# Redesigning a minibinder against an SprT domain-containing protein from Oscillospiraceae

Target sequence: MKYDYNALMKEIYEEVRALDIPVSGNIEPEVQINTRAKKRYGRCMRLHGEKYEYRIEVSAYLEDKDENCVRSVLAHELLHTCPRCMNHKLLWKTYAGKMNNAYSYCITATTKEALVEYEEKPVKYMLQCTKCKRQFPRMKLTAVVQHPERYHCGCGGKIIRLF

Starting binder: NSKSKAKSIEEPDQAEVEEVAKFLKKQGFLKLSAKEILEYLKQNGLTELSIMRIMKVVKKMREEENQ

In silico complex, binder last:
Amino acid sequence: MKYDYNALMKEIYEEVRALDIPVSGNIEPEVQINTRAKKRYGRCMRLHGEKYEYRIEVSAYLEDKDENCVRSVLAHELLHTCPRCMNHKLLWKTYAGKMNNAYSYCITATTKEALVEYEEKPVKYMLQCTKCKRQFPRMKLTAVVQHPERYHCGCGGKIIRLF
Amino acid sequence: NSKSKAKSIEEPDQAEVEEVAKFLKKQGFLKLSAKEILEYLKQNGLTELSIMRIMKVVKKMREEENQ
Repeated sequence: MKYDYNALMKEIYEEVRALDIPVSGNIEPEVQINTRAKKRYGRCMRLHGEKYEYRIEVSAYLEDKDENCVRSVLAHELLHTCPRCMNHKLLWKTYAGKMNNAYSYCITATTKEALVEYEEKPVKYMLQCTKCKRQFPRMKLTAVVQHPERYHCGCGGKIIRLF
Repeated sequence: NSKSKAKSIEEPDQAEVEEVAKFLKKQGFLKLSAKEILEYLKQNGLTELSIMRIMKVVKKMREEENQ
């Protein structure tokens, strides 16, 4: 293999810890390789009832990418091990921004989908504010997609589902 | 349908806002100007509402440190 993912993860772990980012101390040490994952370069899995709390997996297709991309994917998944960071909300984004600023990573919320912009997955669901017409794309059947009447836009308008 | 009844599709979780503010404090950001902190948060792709909520907590933290 072109990359030693375990060695890279050890380096990245030290970098994250140097910034006081609270990554888990209970991560399975062996990065797993998924030979069938074409659409995702990495994944962080929460483990239950096991010796380790988290498992980090990468696609075999990550071998075709340059080192900065590889490191950014590994860092992306490592950040999910922080408390309340199994998402891409503001805490996760704040940690990612600090890593990008300090170490010149390119960590983005899109690394779970594809790193090649021209091959983006189609949006599965679309929500729209009826007042300001802003659109909110969604990839999963989440609560806001299923029950848009429970939410409103930042402008105060109603949310409807387009598809 | 009223704003007090329905959640904002963009409204951040307050516990998460508090944790971000605590992290910024640990990083020494309370020594920076409000403009510098805002610029950093904008670079991270946070929404305007999230940034406003974070800055409210940061302001409170600064006031507590000046006592």

Every structure and effect described here comes from comparing predicted interfaces, and none has been measured.

## Y40->F

The first variant carries Y40->F in helix 2 of the binder. Of the two, this variant and the starting design, the variant is predicted to be the better binder. The tyrosine forms hydrogen bonds to the backbone of target T94 and K98 and touches G97. Phenylalanine gives up those bonds and lies against target G97, K98 and N101. Binder N44 also reaches G97, while binder Q27 loses its hydrogen bond to K98. Glycine leaves a stretch of target helix exposed, and covering it with a ring seems to matter more than keeping the hydroxyl. This variant becomes the baseline, the design on which further changes are made and judged.

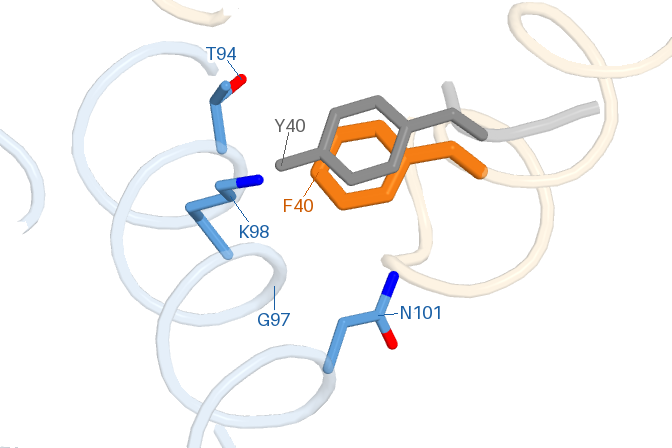
Y40->F beside target T94, G97, K98 and N101, with the old side chain gray, the new one orange and the target's residues blue. The close-ups each come from a single predicted structure, whose polar contacts are dashed; the discussion ignores those that don't recur across predictions.

## F40->M

Following F40->M, the target is predicted to be bound far more weakly than by the baseline. The ring's contacts with target G97, K98 and N101 give way to a complex that cannot be modelled reliably. Methionine is hydrophobic too, but its flexible chain probably cannot replace a broad, rigid face. F40 stays.

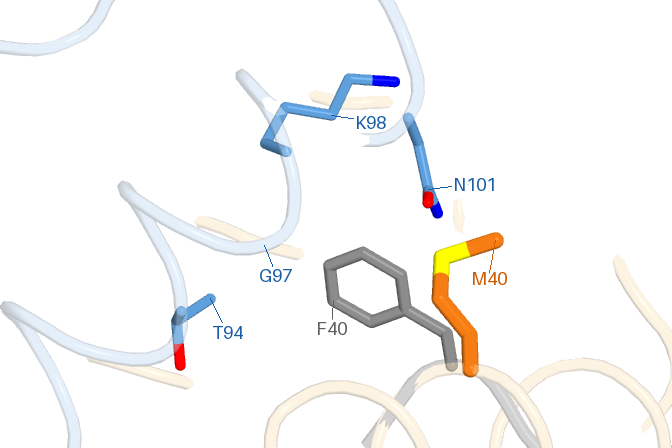
F40->M, overlaid on the baseline pose, with target T94, G97, K98 and N101.

## D13->E

Variant D13->E behaves in the prediction as a binder equivalent to the baseline. In the loop before helix 1, the aspartate forms a salt bridge with target R84, which the longer glutamate only grazes. This suggests that the bridge contributes little. The change is not kept.

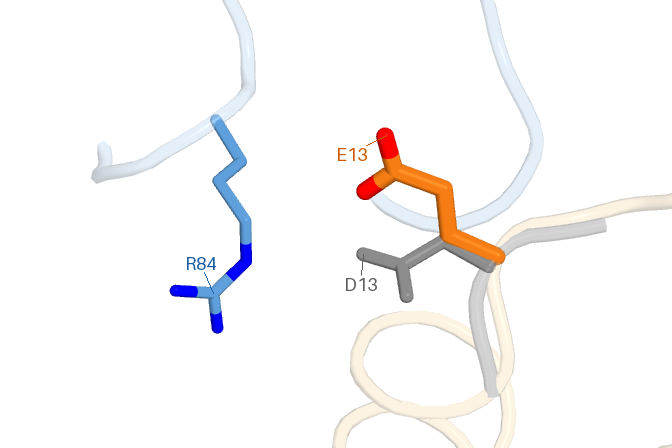
D13->E near target R84, with the old binder overlaid on the new pose.

## E10->F, V17->K and F40->L

Between the baseline and the variant with E10->F, V17->K and F40->L, the baseline is by far the better predicted binder. The variant has no reliable placement. In the baseline, binder E10 makes no lasting contact and V17 only brushes target L90, so losing the ring over target G97 is a likely cause, though the three effects cannot be separated.

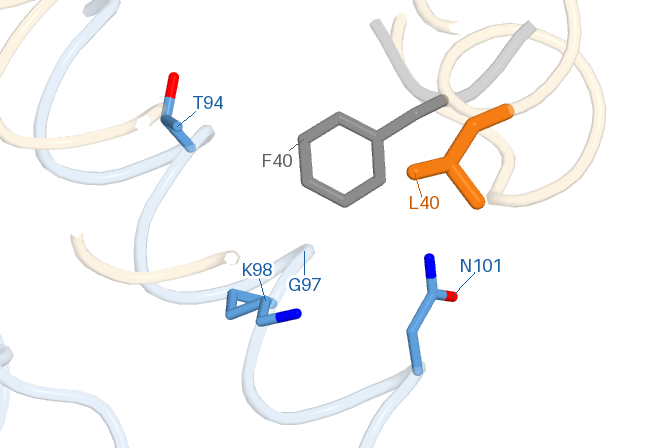
F40->L, overlaid on the baseline pose, with target T94, G97, K98 and N101.

## Q27->K, F29->L and F40->Y

With Q27->K, F29->L and F40->Y, binding is expected to be much weaker than the baseline's. Binder Q27 hydrogen-bonds to the backbone of target L19, and Q27, F29 and F40 all touch target K98. The variant adopts a different pose, in which none of the new residues holds a contact. A lysine placed beside K98 may be repelled, but all three changes disturb that neighborhood. None is kept.

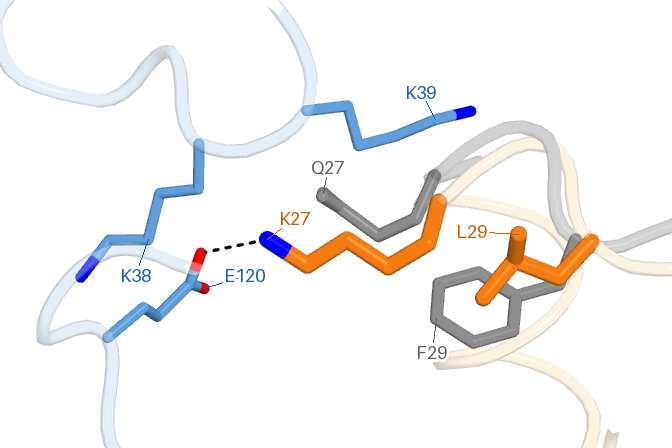
Q27->K and F29->L with target K38, K39 and E120, the old binder overlaid on the new pose.

## A6->S

Variant A6->S is modelled as binding about as well as the baseline. In the binder's N-terminal loop, the alanine has no persistent partner and the serine just brushes target H152. A hydroxyl at this fringe apparently offers little, and A6 stays.

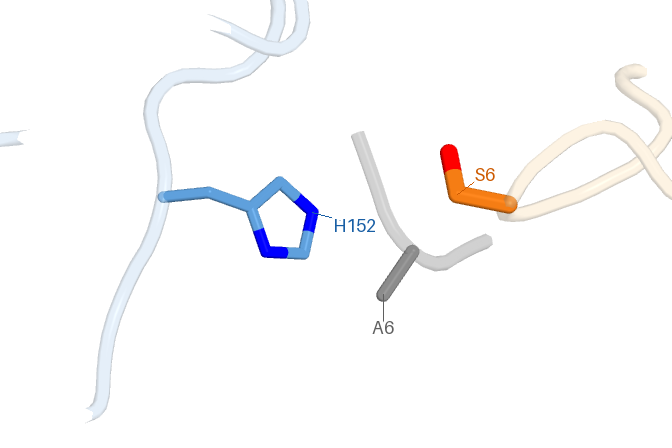
A6->S near target H152, with the old binder overlaid on the new pose.

## E16->W, F23->Y and Q43->L

Of the baseline and the variant with E16->W, F23->Y and Q43->L, the baseline is predicted to bind far better. No trustworthy complex emerges for the variant. Two of the changes fall on well-engaged residues of helix 1: E16 hydrogen-bonds to the backbone of target L90 and L91, and F23 nestles among target I21, T94, Y95 and K98. Binder Q43 only skims target N101. Tryptophan cannot accept hydrogen bonds as glutamate does, and a hydroxyl may crowd the space around F23, so either could be responsible.

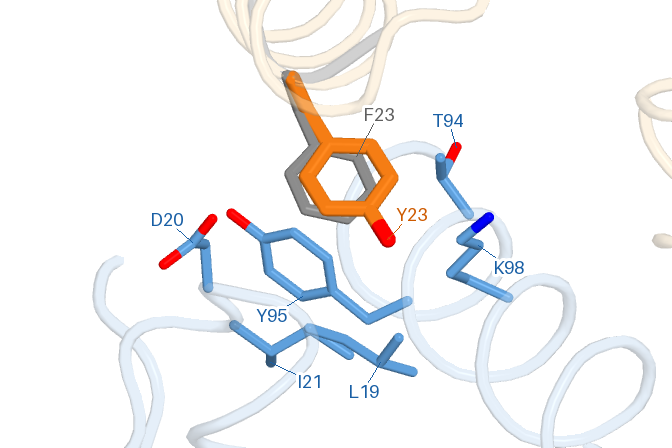
F23->Y, overlaid on the baseline pose, with target L19, D20, I21, T94, Y95 and K98.

## F23->E, F40->Y and L46->Y

Following F23->E, F40->Y and L46->Y, predicted binding falls far below the baseline's, and the binder's position becomes uncertain. The variant puts a charge in the largely nonpolar site of F23, restores the less favored tyrosine at 40, and enlarges the loop residue L46, which rests against target L90 and K93. Burying a carboxylate is usually costly, although its share here is unknown. The baseline stands.

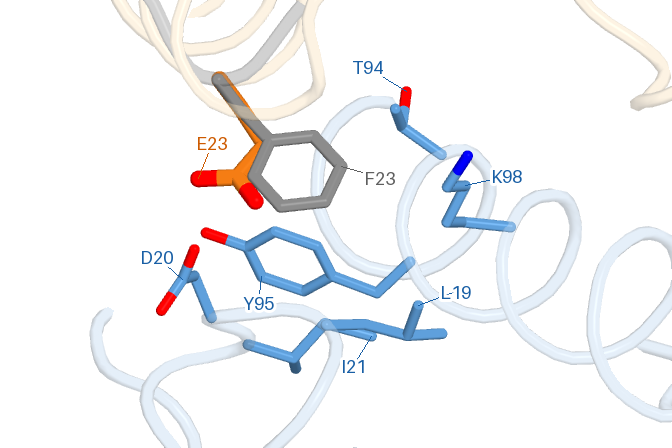
F23->E, overlaid on the baseline pose, with target L19, D20, I21, T94, Y95 and K98.

## E16->V, E19->D and I54->W

The variant with E16->V, E19->D and I54->W comes out as a severely compromised binder in the prediction, with no dependable pose. Valine cannot make the hydrogen bonds from binder E16 to target L90 and L91. Aspartate shortens the side chain that lies along L91, and tryptophan adds bulk in helix 3 where I54 only just reaches L90. Any of these could spoil the fit around the two leucines, and all are discarded.

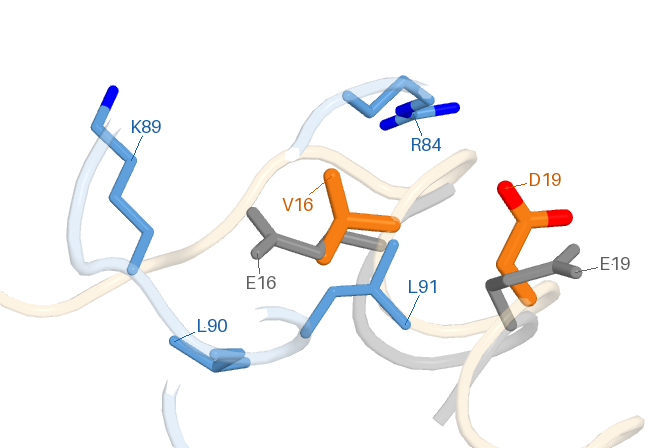
E16->V and E19->D, overlaid on the baseline pose, with target R84, K89, L90 and L91.

## F40->Q, N44->Y and L46->Y

Set against the variant with F40->Q, N44->Y and L46->Y, the baseline is much the stronger predicted binder. Binder F40 and N44 cover target G97, and L46 meets target L90 and K93. With a polar chain replacing the ring and two bulky tyrosines nearby, the model finds no convincing arrangement. Lost ring contact and crowding are both plausible reasons.

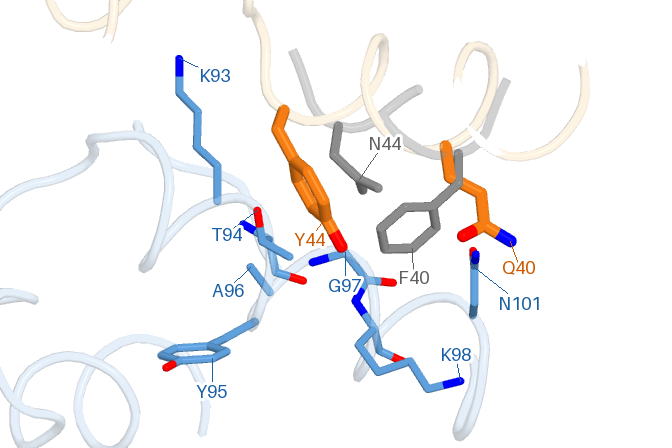
N44->Y and F40->Q, overlaid on the baseline pose, with the target stretch from K93 to K98 and N101.

## S50->V

After S50->V, the target is expected to be bound less well than by the baseline. Valine, in helix 3, makes fuller contact with target L90 than serine does, while binder N44 loses touch with target G97. The contacts do not clearly explain the decline, though the branched side chain may nudge the binder out of position. An added hydrophobic contact is not necessarily a gain, and S50 stays.

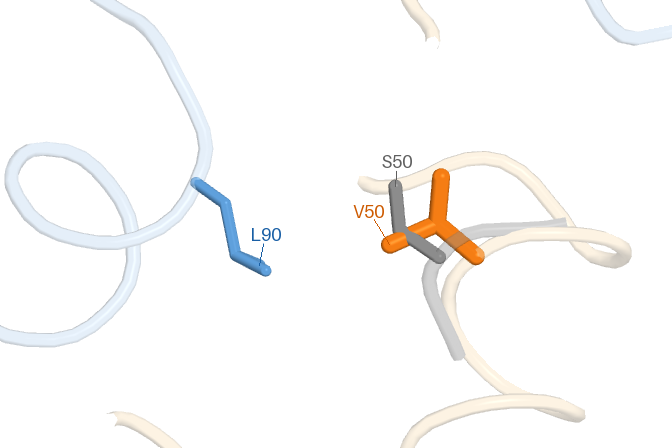
S50->V beside target L90, with the old binder overlaid on the new pose.

## V17->I, F23->Q and I54->V

The variant with V17->I, F23->Q and I54->V is computed to be a far poorer binder than the baseline, and its placement is unresolved. The changes at 17 and 54 are conservative and affect residues that scarcely reach target L90. Suspicion falls on replacing the ring of F23, which lies against target I21 and Y95, but this variant alone cannot establish that.

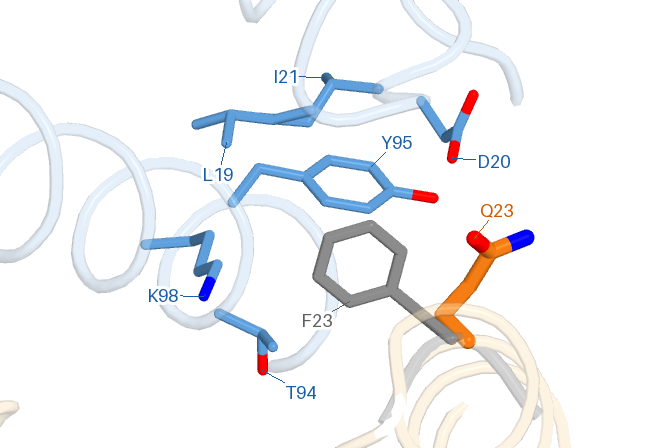
F23->Q, overlaid on the baseline pose, with target L19, D20, I21, T94, Y95 and K98.

## E10->L, F40->V and L46->F

Comparing the baseline with the variant carrying E10->L, F40->V and L46->F, the prediction strongly favors the baseline. The variant cannot be placed with confidence. Binder E10 has no stable contact to lose, but valine is probably too short to span target G97, K98 and N101, and phenylalanine may not fit where L46 meets target L90 and K93. The changes are dropped.

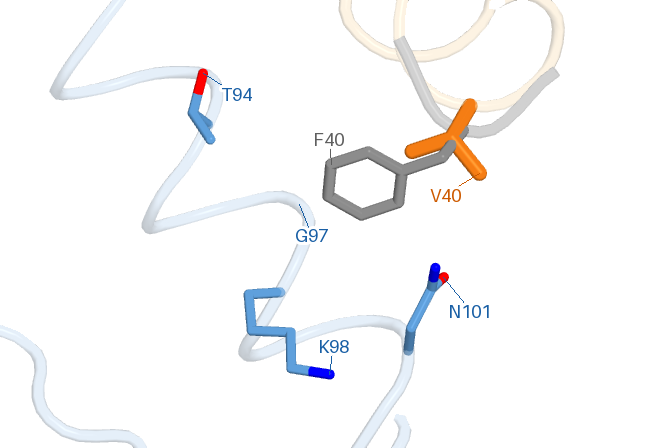
F40->V, overlaid on the baseline pose, with target T94, G97, K98 and N101.

## V20->I

Following V20->I, binding is predicted to be far weaker than the baseline's. The valine sits in helix 1 against target L90, L91 and T94. Isoleucine adds only one carbon, yet no reliable complex remains. The likely reading is a snug site with no spare room, and V20 stays.

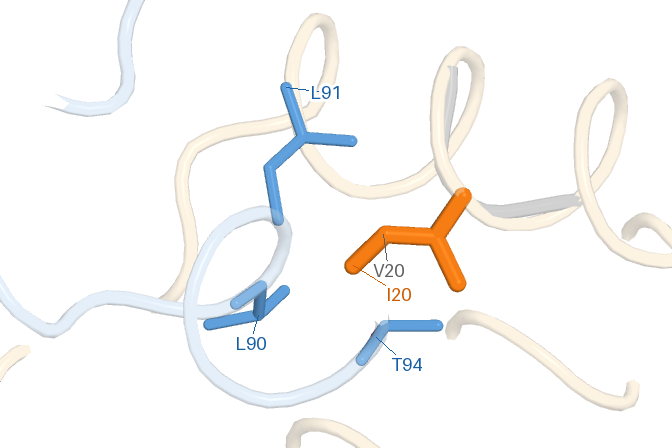
V20->I, overlaid on the baseline pose, with target L90, L91 and T94.

## D13->E, E19->M and K26->R

The variant with D13->E, E19->M and K26->R behaves as an improved binder in the prediction. Binder M19 keeps the glutamate's contact with target L91, offering it a more hydrophobic partner, and also reaches target R84. R26 forms a salt bridge with target D20, where the lysine had no regular contact. E13 gives up the salt bridge to R84, and binder E16 takes it over while losing its hydrogen bonds to the backbone of L90 and L91. Binder I54 also settles against L90.

Since D13->E alone makes little difference, M19 and R26 are the likelier sources of the gain, but neither is tested separately. All three changes enter the baseline.

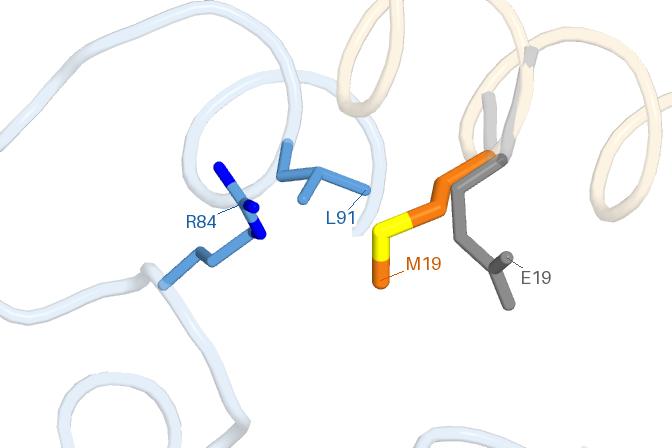
E19->M with target R84 and L91, the old binder overlaid on the new pose.

## F23->Q

Of the new baseline and its F23->Q variant, the baseline is the better predicted binder by a wide margin. The phenylalanine fills the space among target I21, T94, Y95 and K98, and with glutamine the pose is no longer well defined. Here the change is isolated, so removing this ring is enough to undo the modelled interface, presumably because a polar amide cannot supply the same hydrophobic surface. F23 stays.

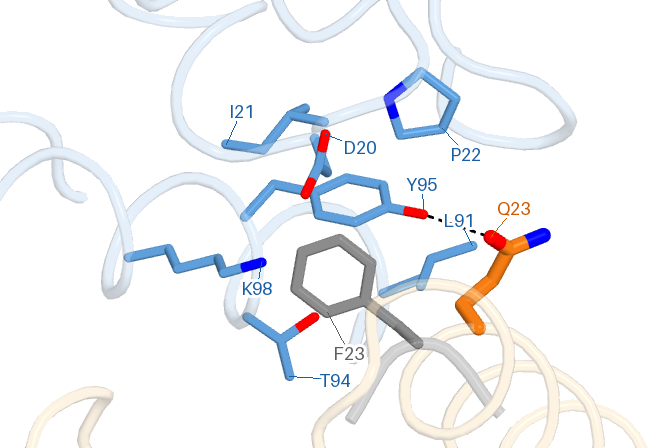
F23->Q with target D20, I21, P22, L91, T94, Y95 and K98.

## E10->M

With E10->M, the target is predicted to be bound more weakly than by the baseline. In this baseline, binder E10 forms a salt bridge with target R134, whereas methionine lies against target K89 instead. Binder A6 and K7 lose contact with target Y151, and K7 loses its backbone hydrogen bond to target R150, although binder F29 gains contact with target K98. The charge may help tether the N-terminal loop, and E10 is retained.

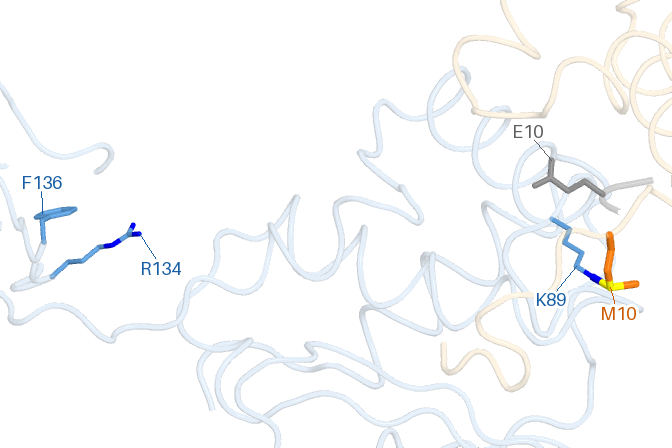
E10->M with target K89, R134 and F136.

## F40->W

Variant F40->W is modelled as a better binder than the baseline. Phenylalanine touches target G97, K98 and N101, while tryptophan covers T94 and G97 and forms a hydrogen bond to N101. Binder M19 loses contact with target R84, and N44 with G97. The indole appears to suit this surface by combining a wider flat face with an NH donor. W40 joins the baseline.

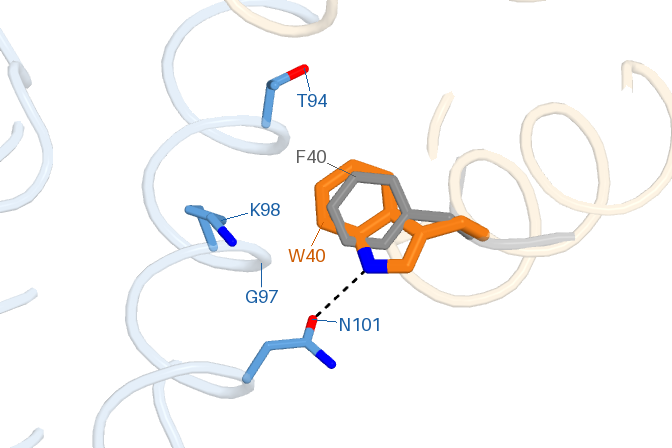
F40->W with target T94, G97, K98 and N101, the old binder overlaid on the new pose.

## W40->L

Between the baseline and its W40->L variant, the baseline is expected to bind far better. Leucine has neither the flat face that covers target T94 and G97 nor a donor for N101, and the complex cannot be predicted reliably. Together with the methionine result, this suggests that position 40 needs an aromatic ring as well as hydrophobicity. W40 stays.

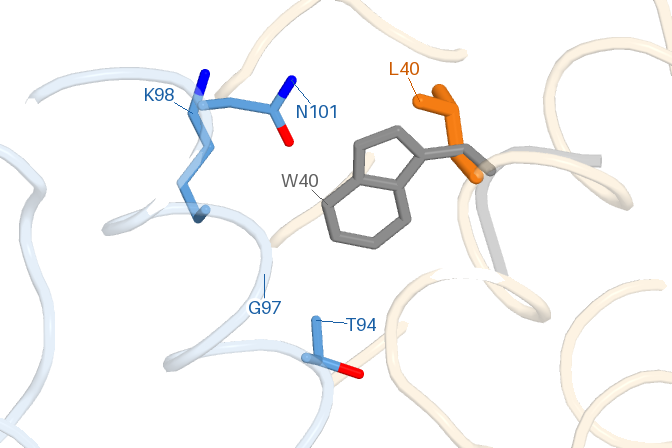
W40->L, overlaid on the baseline pose, with target T94, G97, K98 and N101.

## The resulting design

The best design carries D13->E, E19->M, K26->R and Y40->W. It is predicted to bind far better than the starting design, with a confidently modelled interface.

Final binder: NSKSKAKSIEEPEQAEVEMVAKFLKRQGFLKLSAKEILEWLKQNGLTELSIMRIMKVVKKMREEENQ

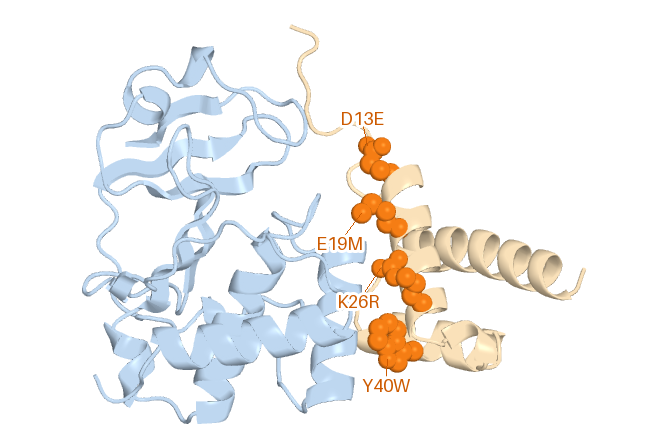
The final complex, with the target pale blue, the binder pale orange and the side chains that differ from the start as orange spheres.

## What this target wants from a binder

The predictions favor a binder that covers the target helix from L90 to N101 with two aromatic rings. Binder position 23 suits phenylalanine, set among target I21, T94, Y95 and K98. Position 40 needs a flat ring over target G97, with tryptophan preferred to phenylalanine and phenylalanine to tyrosine.

Around target L90 and L91, the predictions favor a close fit over added bulk: valine at binder position 20 and a small serine at 50. Binder P12, M19 and L46 complete this patch, though their individual contributions are untested.

Polar contacts line the edges. Binder E16 pairs with target R84 and R26 with target D20, while Q27 hydrogen-bonds to the backbone of target L19 and the backbone of G45 to target K93. Glutamate is favored over methionine at 10, although the binder's first ten residues make no steady contact in the final model. The small changes tried alone at 6 and 13 matter little.

The predictions argue against replacing the ring at 23 with a polar side chain, putting a nonaromatic residue at 40, or enlarging 20 or 50. Bulky rings at 46 and replacements of E16 also deserve caution, though they appear only alongside other changes.